Side-chain edits in a minibinder against a Variovorax GAF domain-containing protein

The target is a GAF domain-containing protein from Variovorax.

Target sequence: MTSVRILNTFSQILKTQGLSGGLAFLNDGVPHRYTAINRYAGLIMKSVCLHDALGKRRPPFLTAIPLDQSLAQFIKPGIPFRTDDSSKDPRIVGRAYEGFLISYHGTALVAPSGHLWGVLCHFDFTPVPLSDRDFELLESVAPVVAAFAVDPHG

Starting minibinder sequence: MSEREQREFIRRGARPYARNMKGDTDEEFEAKVQALEEVHDPGDPDTIEFFRGLRELWKELRQ

Computed backbone of the complex, before any changes:
Amino acid sequence: MTSVRILNTFSQILKTQGLSGGLAFLNDGVPHRYTAINRYAGLIMKSVCLHDALGKRRPPFLTAIPLDQSLAQFIKPGIPFRTDDSSKDPRIVGRAYEGFLISYHGTALVAPSGHLWGVLCHFDFTPVPLSDRDFELLESVAPVVAAFAVDPHG
Amino acid sequence: MSEREQREFIRRGARPYARNMKGDTDEEFEAKVQALEEVHDPGDPDTIEFFRGLRELWKELRQ
Repeated sequence: MTSVRILNTFSQILKTQGLSGGLAFLNDGVPHRYTAINRYAGLIMKSVCLHDALGKRRPPFLTAIPLDQSLAQFIKPGIPFRTDDSSKDPRIVGRAYEGFLISYHGTALVAPSGHLWGVLCHFDFTPVPLSDRDFELLESVAPVVAAFAVDPHG
Repeated sequence: MSEREQREFIRRGARPYARNMKGDTDEEFEAKVQALEEVHDPGDPDTIEFFRGLRELWKELRQ
């Protein structure tokens, strides 16, 4: 099965290359510049790991984002948030969370305890689409990512 | 990318943050900024530029 084979490959990449390798694997298959893991830290979304397809240094405005200015505020277990172009999205235009992120496709990272720990997302500063197939892959790996991020050593 | 281009990129990223705090009091703004600063490396030049730009832009928006 393609999804089982991909999940086994992804899990092995996490074990050998950590979160950085896992995000690189996910990003390789999509047009987005960034694939990221952010965690909830009180009123802030904090960057845990960021893959930049261009290999540039993370800008400071991606290190932490106030939660009420982050699209992650709309993500809950089983409730993703997706936009190909936030500049044309009536849910976003003119709101406090309209910002620099134009394309955003995110899903919840729920720890094994059931705790909503963070989000896993693809994003870009320009409008880019993400196929449903590629988003389903992101959703499929999210439980494995969450378990690894909470306890990377087993 | 030149140093000027990097500073401009960082400042552009600060602008939405300043805009969204336009209605805050000085005390509310500073408390939010300090909470953000606590998760950054205070010695990183890009971080220093980001927060300097954020404070400058916020003051300009309140004029």

All structures and effects on binding described here are computed predictions, and none comes from a laboratory measurement.

1. H40→Q renders the binder less sticky toward the target, in the prediction, than the starting design, which remains the running best. Binder H40 sits in a loop, where it hydrogen-bonds to the backbone of target P60 and rests against P60 and T63. Glutamine keeps all of these contacts, so they do not explain the loss. The flat, rigid ring may simply fit better than a flexible amide.

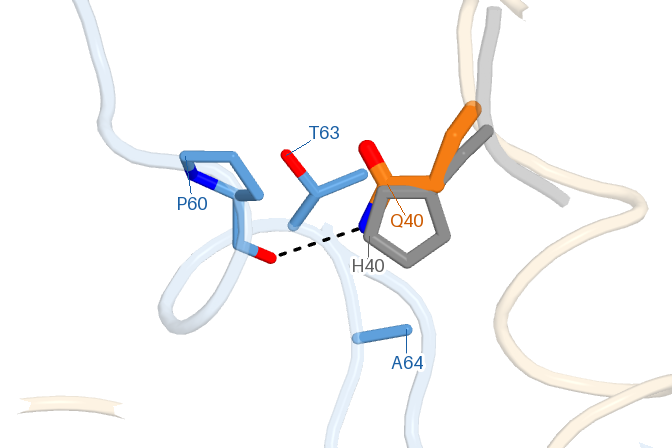
H40→Q beside target P60, T63 and A64, with the old side chain in gray, the new one in orange and target residues in blue. Throughout, dashed lines are the polar contacts of just the one model drawn; the description keeps to bonds found in a majority of the models.

2. What F50→L does to predicted binding, relative to the running best, is reduce it sharply. Both side chains reach from binder helix 3 to target P60 and F61. Since the partners are unchanged, the difference presumably lies in the fit: short, branched leucine may cover these two rings less well than phenylalanine does. F50 stays.

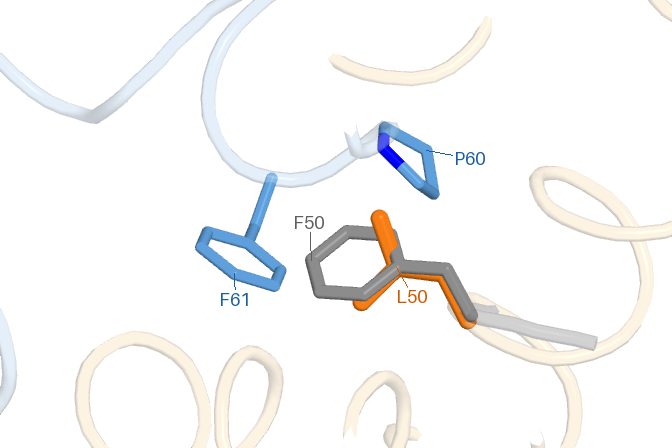
F50→L shown with target P60 and F61.

3. With R4→A, the modelled interaction is essentially undisturbed. Neither arginine nor alanine at this position in binder helix 1 makes a lasting contact with the target, which probably explains why the long, charged side chain is dispensable. Binder I10 loses its contact with target P60 at no evident cost. The edit is not carried forward.

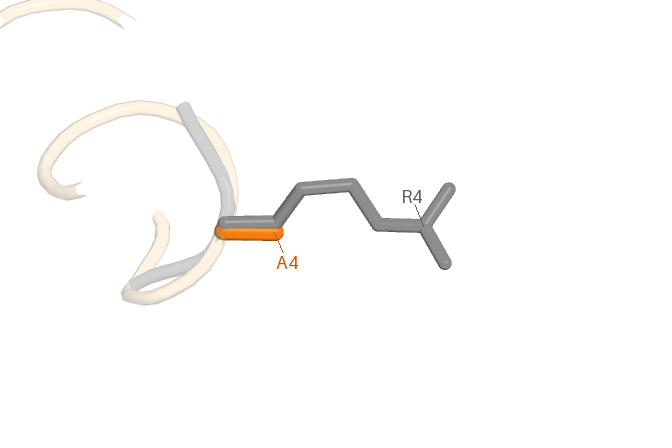
R4→A, with no target residue near enough to be drawn.

4. T47→Q makes the binder less sticky toward the target in the model, and is discarded. Threonine, in binder helix 3, only grazes target P60, and glutamine does the same. The contacts offer no explanation, although the mutant shows that a position at the margin of the interface can still be sensitive to change.

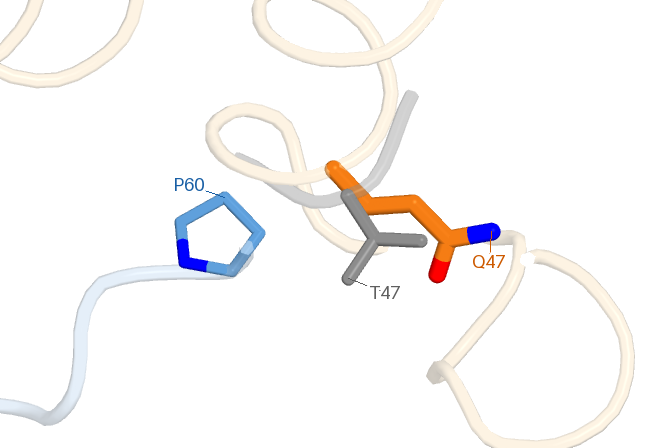
T47→Q next to target P60.

5. The computed effect of Q6→F on binding is to improve it. Glutamine in binder helix 1 hardly reaches target R57, whereas phenylalanine lies along target R57, R58 and P59. Binder E3 also gains a salt bridge to R57. An aromatic ring can cover both proline and the hydrocarbon stems of arginines, which plausibly explains why it suits this charged loop. The mutant becomes the running best.

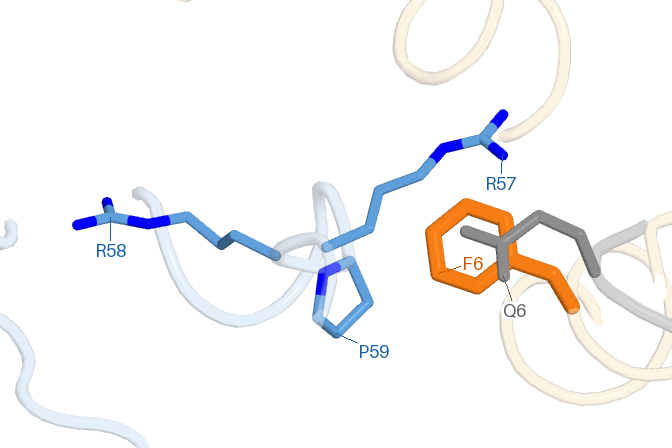
Q6→F alongside target R57, R58 and P59.

6. Due to F6→L, the predicted interaction is undermined. The binder's packing along target R57, R58 and P59 shrinks to a glancing touch on R57, much as with the original glutamine. Hydrophobicity alone therefore seems insufficient here, and the reach and broad face of the ring are the likelier assets. F6 is retained.

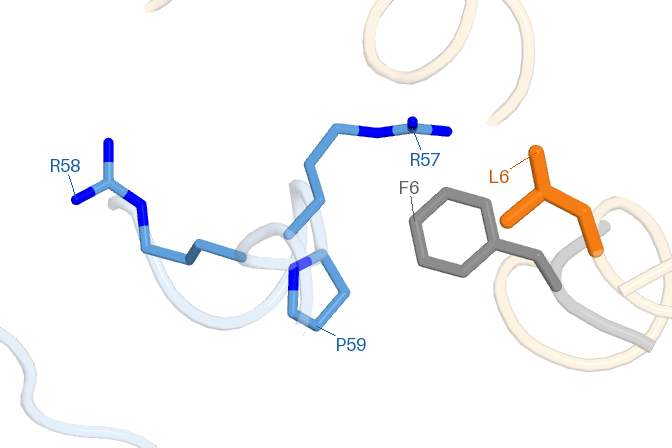
F6→L with target R57, R58 and P59.

7. G13→D is predicted to leave the binder far less sticky toward the target. Glycine in binder helix 1 lies just within reach of target F61 and F100, and aspartate presses against F61. Binder F9 loses target F125, and binder Y17 loses its hydrogen bond to the backbone of target A64. New contacts from binder K32 to target D68 and from binder V39 to target I44 do not compensate. A likely cause is the cost of stripping water from a short carboxylate beside aromatic rings. Glycine stays.

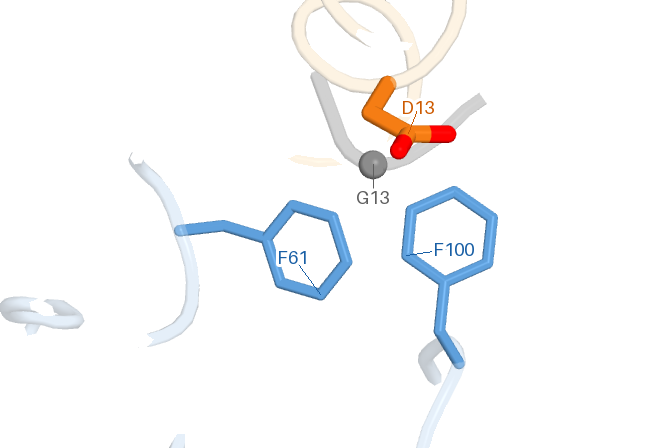
G13→D near target F61 and F100.

8. What Y17→M does to modelled binding is strengthen it. Tyrosine in binder helix 1 hydrogen-bonds to the backbone of target F61 and A64 and leans on F61, I65 and P66. Methionine gives up those bonds and nestles against target I65, P66 and F100, while its own backbone hydrogen-bonds to target Q69. In binder helix 2, K32 gains a salt bridge to target D68 and V39 meets target I44. The slimmer, flexible side chain may let the binder settle more comfortably. The edit joins F6 in the running best.

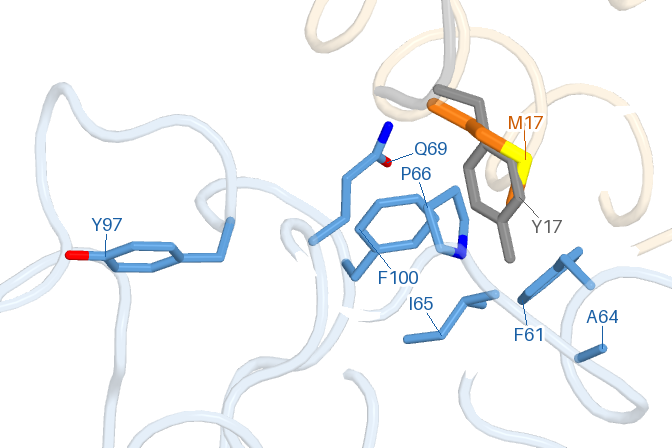
Y17→M among target F61, A64, I65, P66, Q69 and F100.

9. Owing to F9→W, the computed interaction is reinforced. Phenylalanine in binder helix 1 contacts target P59, F61 and F125, while tryptophan in this mutant contacts R57, P59 and P60. Binder R12 and M17 now reach target F61, and binder D44 pairs with target R57. Meanwhile binder E3 loses its salt bridge, and binder F6 leaves target R57 and R58. The larger ring may fill this region better, but so much shifts that no single contact accounts for the gain. W9 is carried forward.

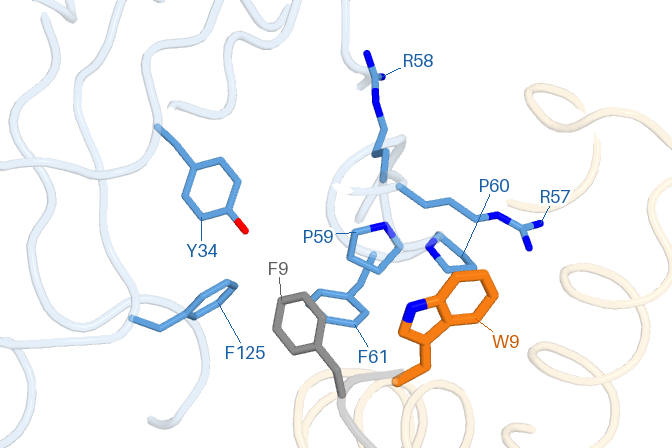
F9→W surrounded by target residues including R57, P59, P60, F61 and F125.

10. P16→H renders the binder stickier toward the target in the prediction. Proline in binder helix 1 only brushes target Q69 and G99, whereas histidine sits against target F100. Binder E3 and F6 recover the contacts lost in the previous mutant, binder W9 leaves target R57 and P60, and binder R12 leaves target F61. The benefit could come from the F100 contact or from removing proline, which cannot donate a helical backbone hydrogen bond. This mutant is the new running best.

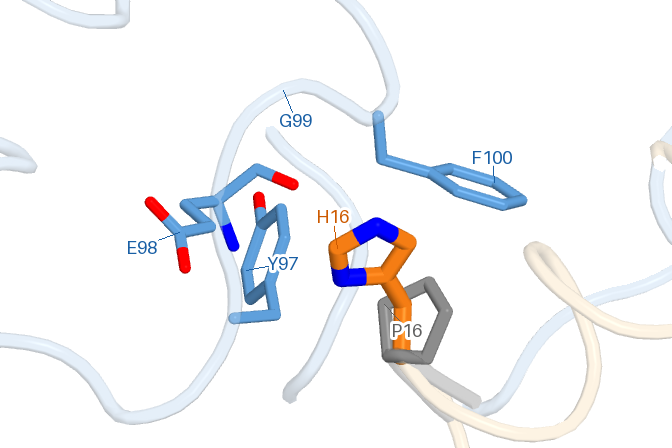
P16→H facing target Y97, E98, G99 and F100.

11. What H16→N does to predicted binding, relative to the running best, is essentially nothing. Asparagine on the binder lies against target F100 just as histidine does, which suggests that this contact does not require an aromatic ring. The running best keeps H16.

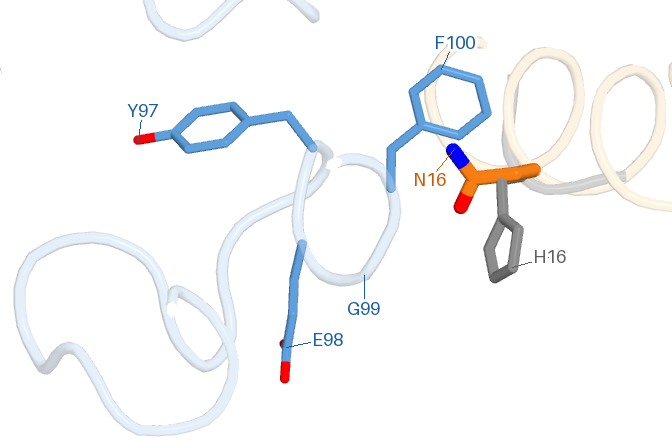
H16→N with target Y97, E98, G99 and F100.

12. After G13→K, the interaction is expected to be about as strong as before. Where the binder's glycine scarcely meets the target, lysine contacts target F61, F100 and F125 and hydrogen-bonds to the F100 backbone. Binder N20 also gains a hydrogen bond to target Q69. The added contacts bring no net benefit, so G13 stays. There is evidently room for a side chain in this design, and lysine, unlike aspartate, can probably lay a hydrocarbon stem on the rings while holding its charge clear of them.

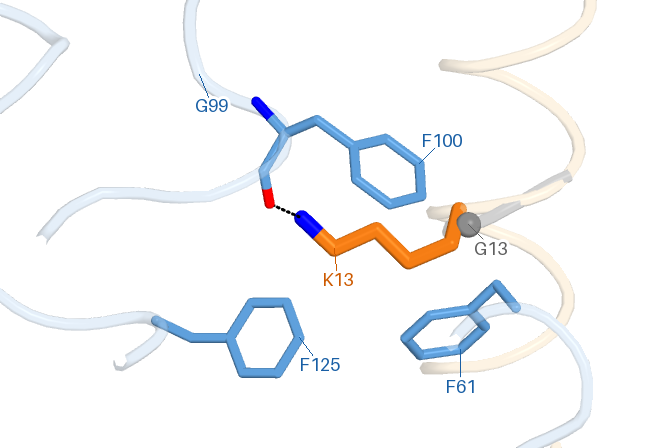
G13→K amid target F61, G99, F100 and F125.

13. H16→A leaves the modelled binder no more or less sticky toward the target, and is not adopted. Even alanine reaches target F100, while binder D24 comes near the like-charged target D68 without apparent penalty. Since histidine, asparagine and alanine perform alike, the earlier gain probably reflects the removal of proline, or a modest F100 contact that all three supply.

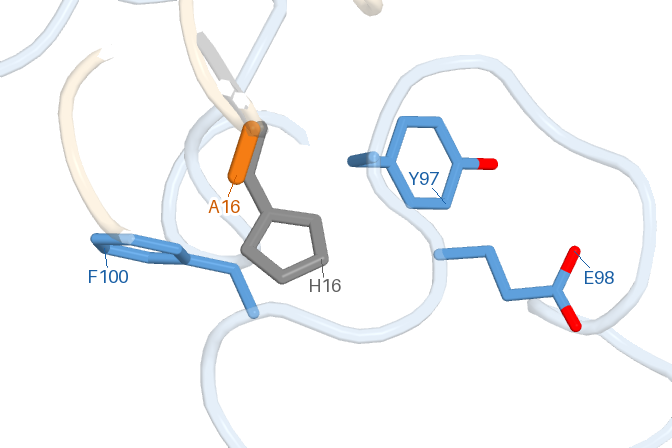
H16→A beside target Y97, E98 and F100.

14. The R19→L mutant does next to nothing to computed binding. R19, in binder helix 1, hydrogen-bonds to the backbone of target E98 in the starting design, but it has no persistent partner in the running best, and leucine finds none either. Binder R7 also approaches the similarly positive target R57, to no evident effect. The edit is dropped.

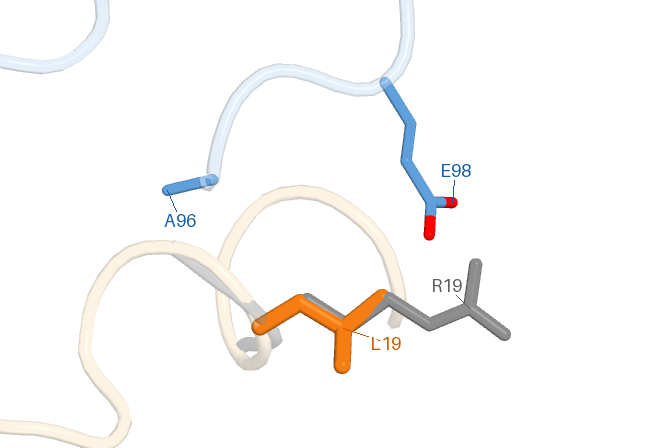
R19→L with target A96 and E98.

15. Under M17→Q, the predicted interaction holds about steady. Glutamine preserves the hydrogen bond from the binder backbone to target Q69 and the contact with target P66, exchanging packing against I65 for packing against Q69. The two side chains are similarly long and flexible, so shape may matter more here than hydrophobicity. M17 remains.

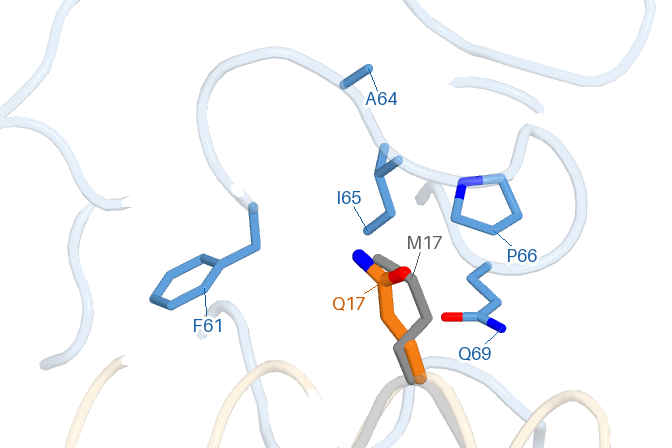
M17→Q among target F61, A64, I65, P66 and Q69.

16. A31→V makes the binder neither more nor less sticky in the model. From binder helix 2, alanine and valine alike only skim target L43. The extra methyl groups create no new packing, which is consistent with the neutral result, and A31 is kept.

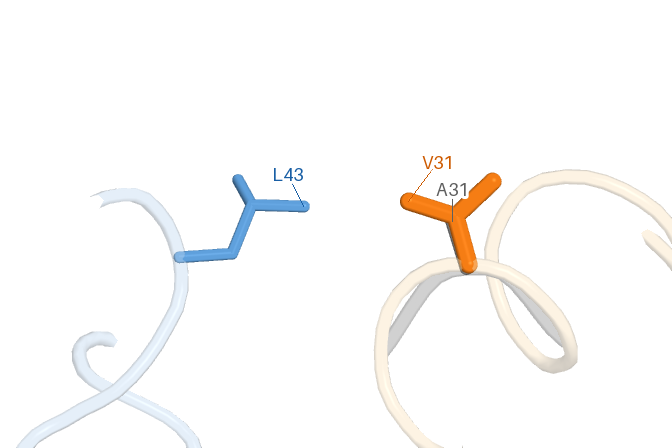
A31→V next to target L43.

17. What F50→M does to expected binding is negligible. Methionine maintains the binder's contacts with target P60 and F61, and binder M17 gains packing against target Q69. Long, unbranched methionine may follow a surface that leucine cannot, although leucine is tested only in the starting design, so the comparison is imperfect. The running best retains F50.

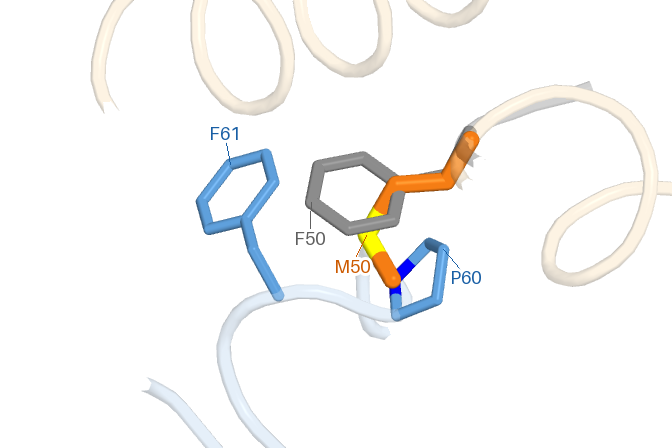
F50→M against target P60 and F61.

18. With E3→Q, the computed interaction is largely undisturbed. The salt bridge from binder helix 1 to target R57 becomes a hydrogen bond, and binder D24 again nears target D68. A neutral polar partner appears sufficient, perhaps because binder D46 already offers R57 a negative charge. The edit is not carried forward.

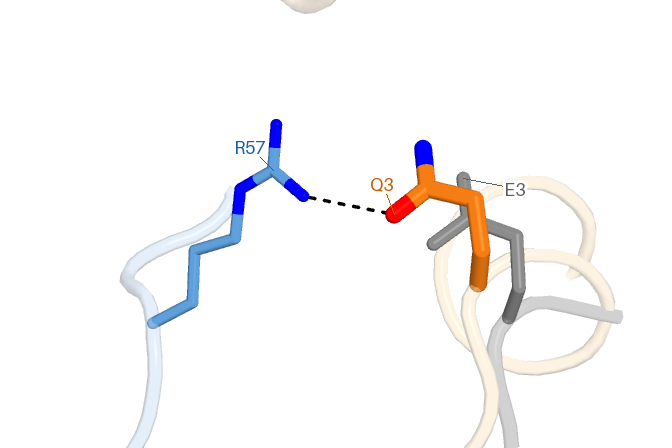
E3→Q beside target R57.

19. L36→H is predicted to render the binder much less sticky toward the target, and is rejected. Leucine in binder helix 2 spans a nonpolar patch formed by target I44, A64, I65 and P66. Histidine retains only A64, to whose backbone it adds a hydrogen bond. That bond seems poor compensation for placing a polar ring on the patch and losing most of the hydrophobic packing.

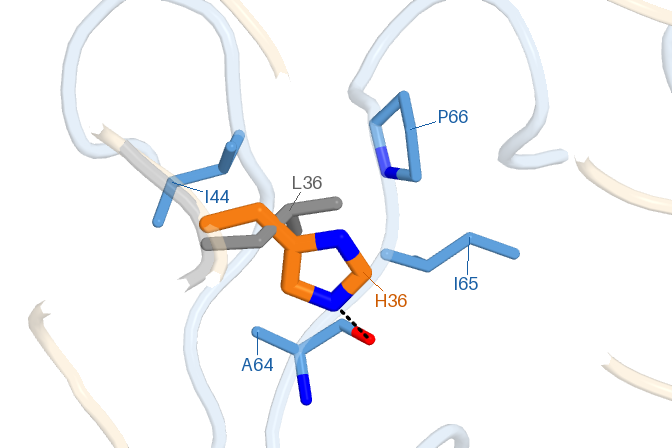
L36→H facing target I44, A64, I65 and P66.

The best design overall is mutant 10, which carries Q6→F + F9→W + P16→H + Y17→M. It is predicted to bind far better than the starting design, and its interface is modelled with confidence.

Final sequence: MSEREFREWIRRGARHMARNMKGDTDEEFEAKVQALEEVHDPGDPDTIEFFRGLRELWKELRQ

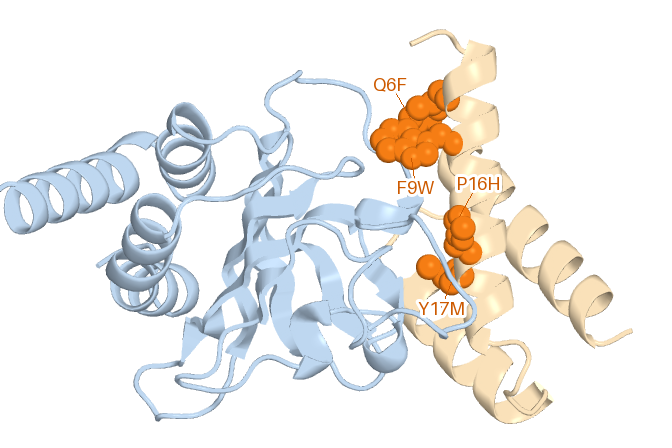
The final complex, with the target in pale blue, the binder in pale orange and the side chains that differ from the start as orange spheres.

The predictions favor a binder that covers the target's stretch from R57 to F61 with large nonpolar side chains. Binder position 6 does best with phenylalanine along target R57 to P59, and position 9 with tryptophan, which in the final design meets target P59, F61 and F125. Binder position 50 takes phenylalanine or methionine against target P60 and F61, and position 40 prefers histidine to glutamine for bonding to the P60 backbone. On the neighbouring target strands, around I44, A64, I65 and P66, the model favors leucine at binder position 36 and a slender, flexible residue such as methionine or glutamine at 17. Binder position 16, beside target F100, accepts histidine, asparagine or alanine.

Salt bridges border this packing, from binder E3 and D46 to target R57 and from binder K32 to target D68. Of these, only E3 is tested, and its charge appears dispensable. The predictions argue most strongly against aspartate at binder position 13, histidine at 36 and leucine at 50. They also disfavor leucine or glutamine at 6, proline at 16, tyrosine at 17 and glutamine at 47. Overall, they favor side chains shaped to the target's nonpolar surfaces, while an added hydrogen bond or contact does not by itself ensure stronger predicted binding.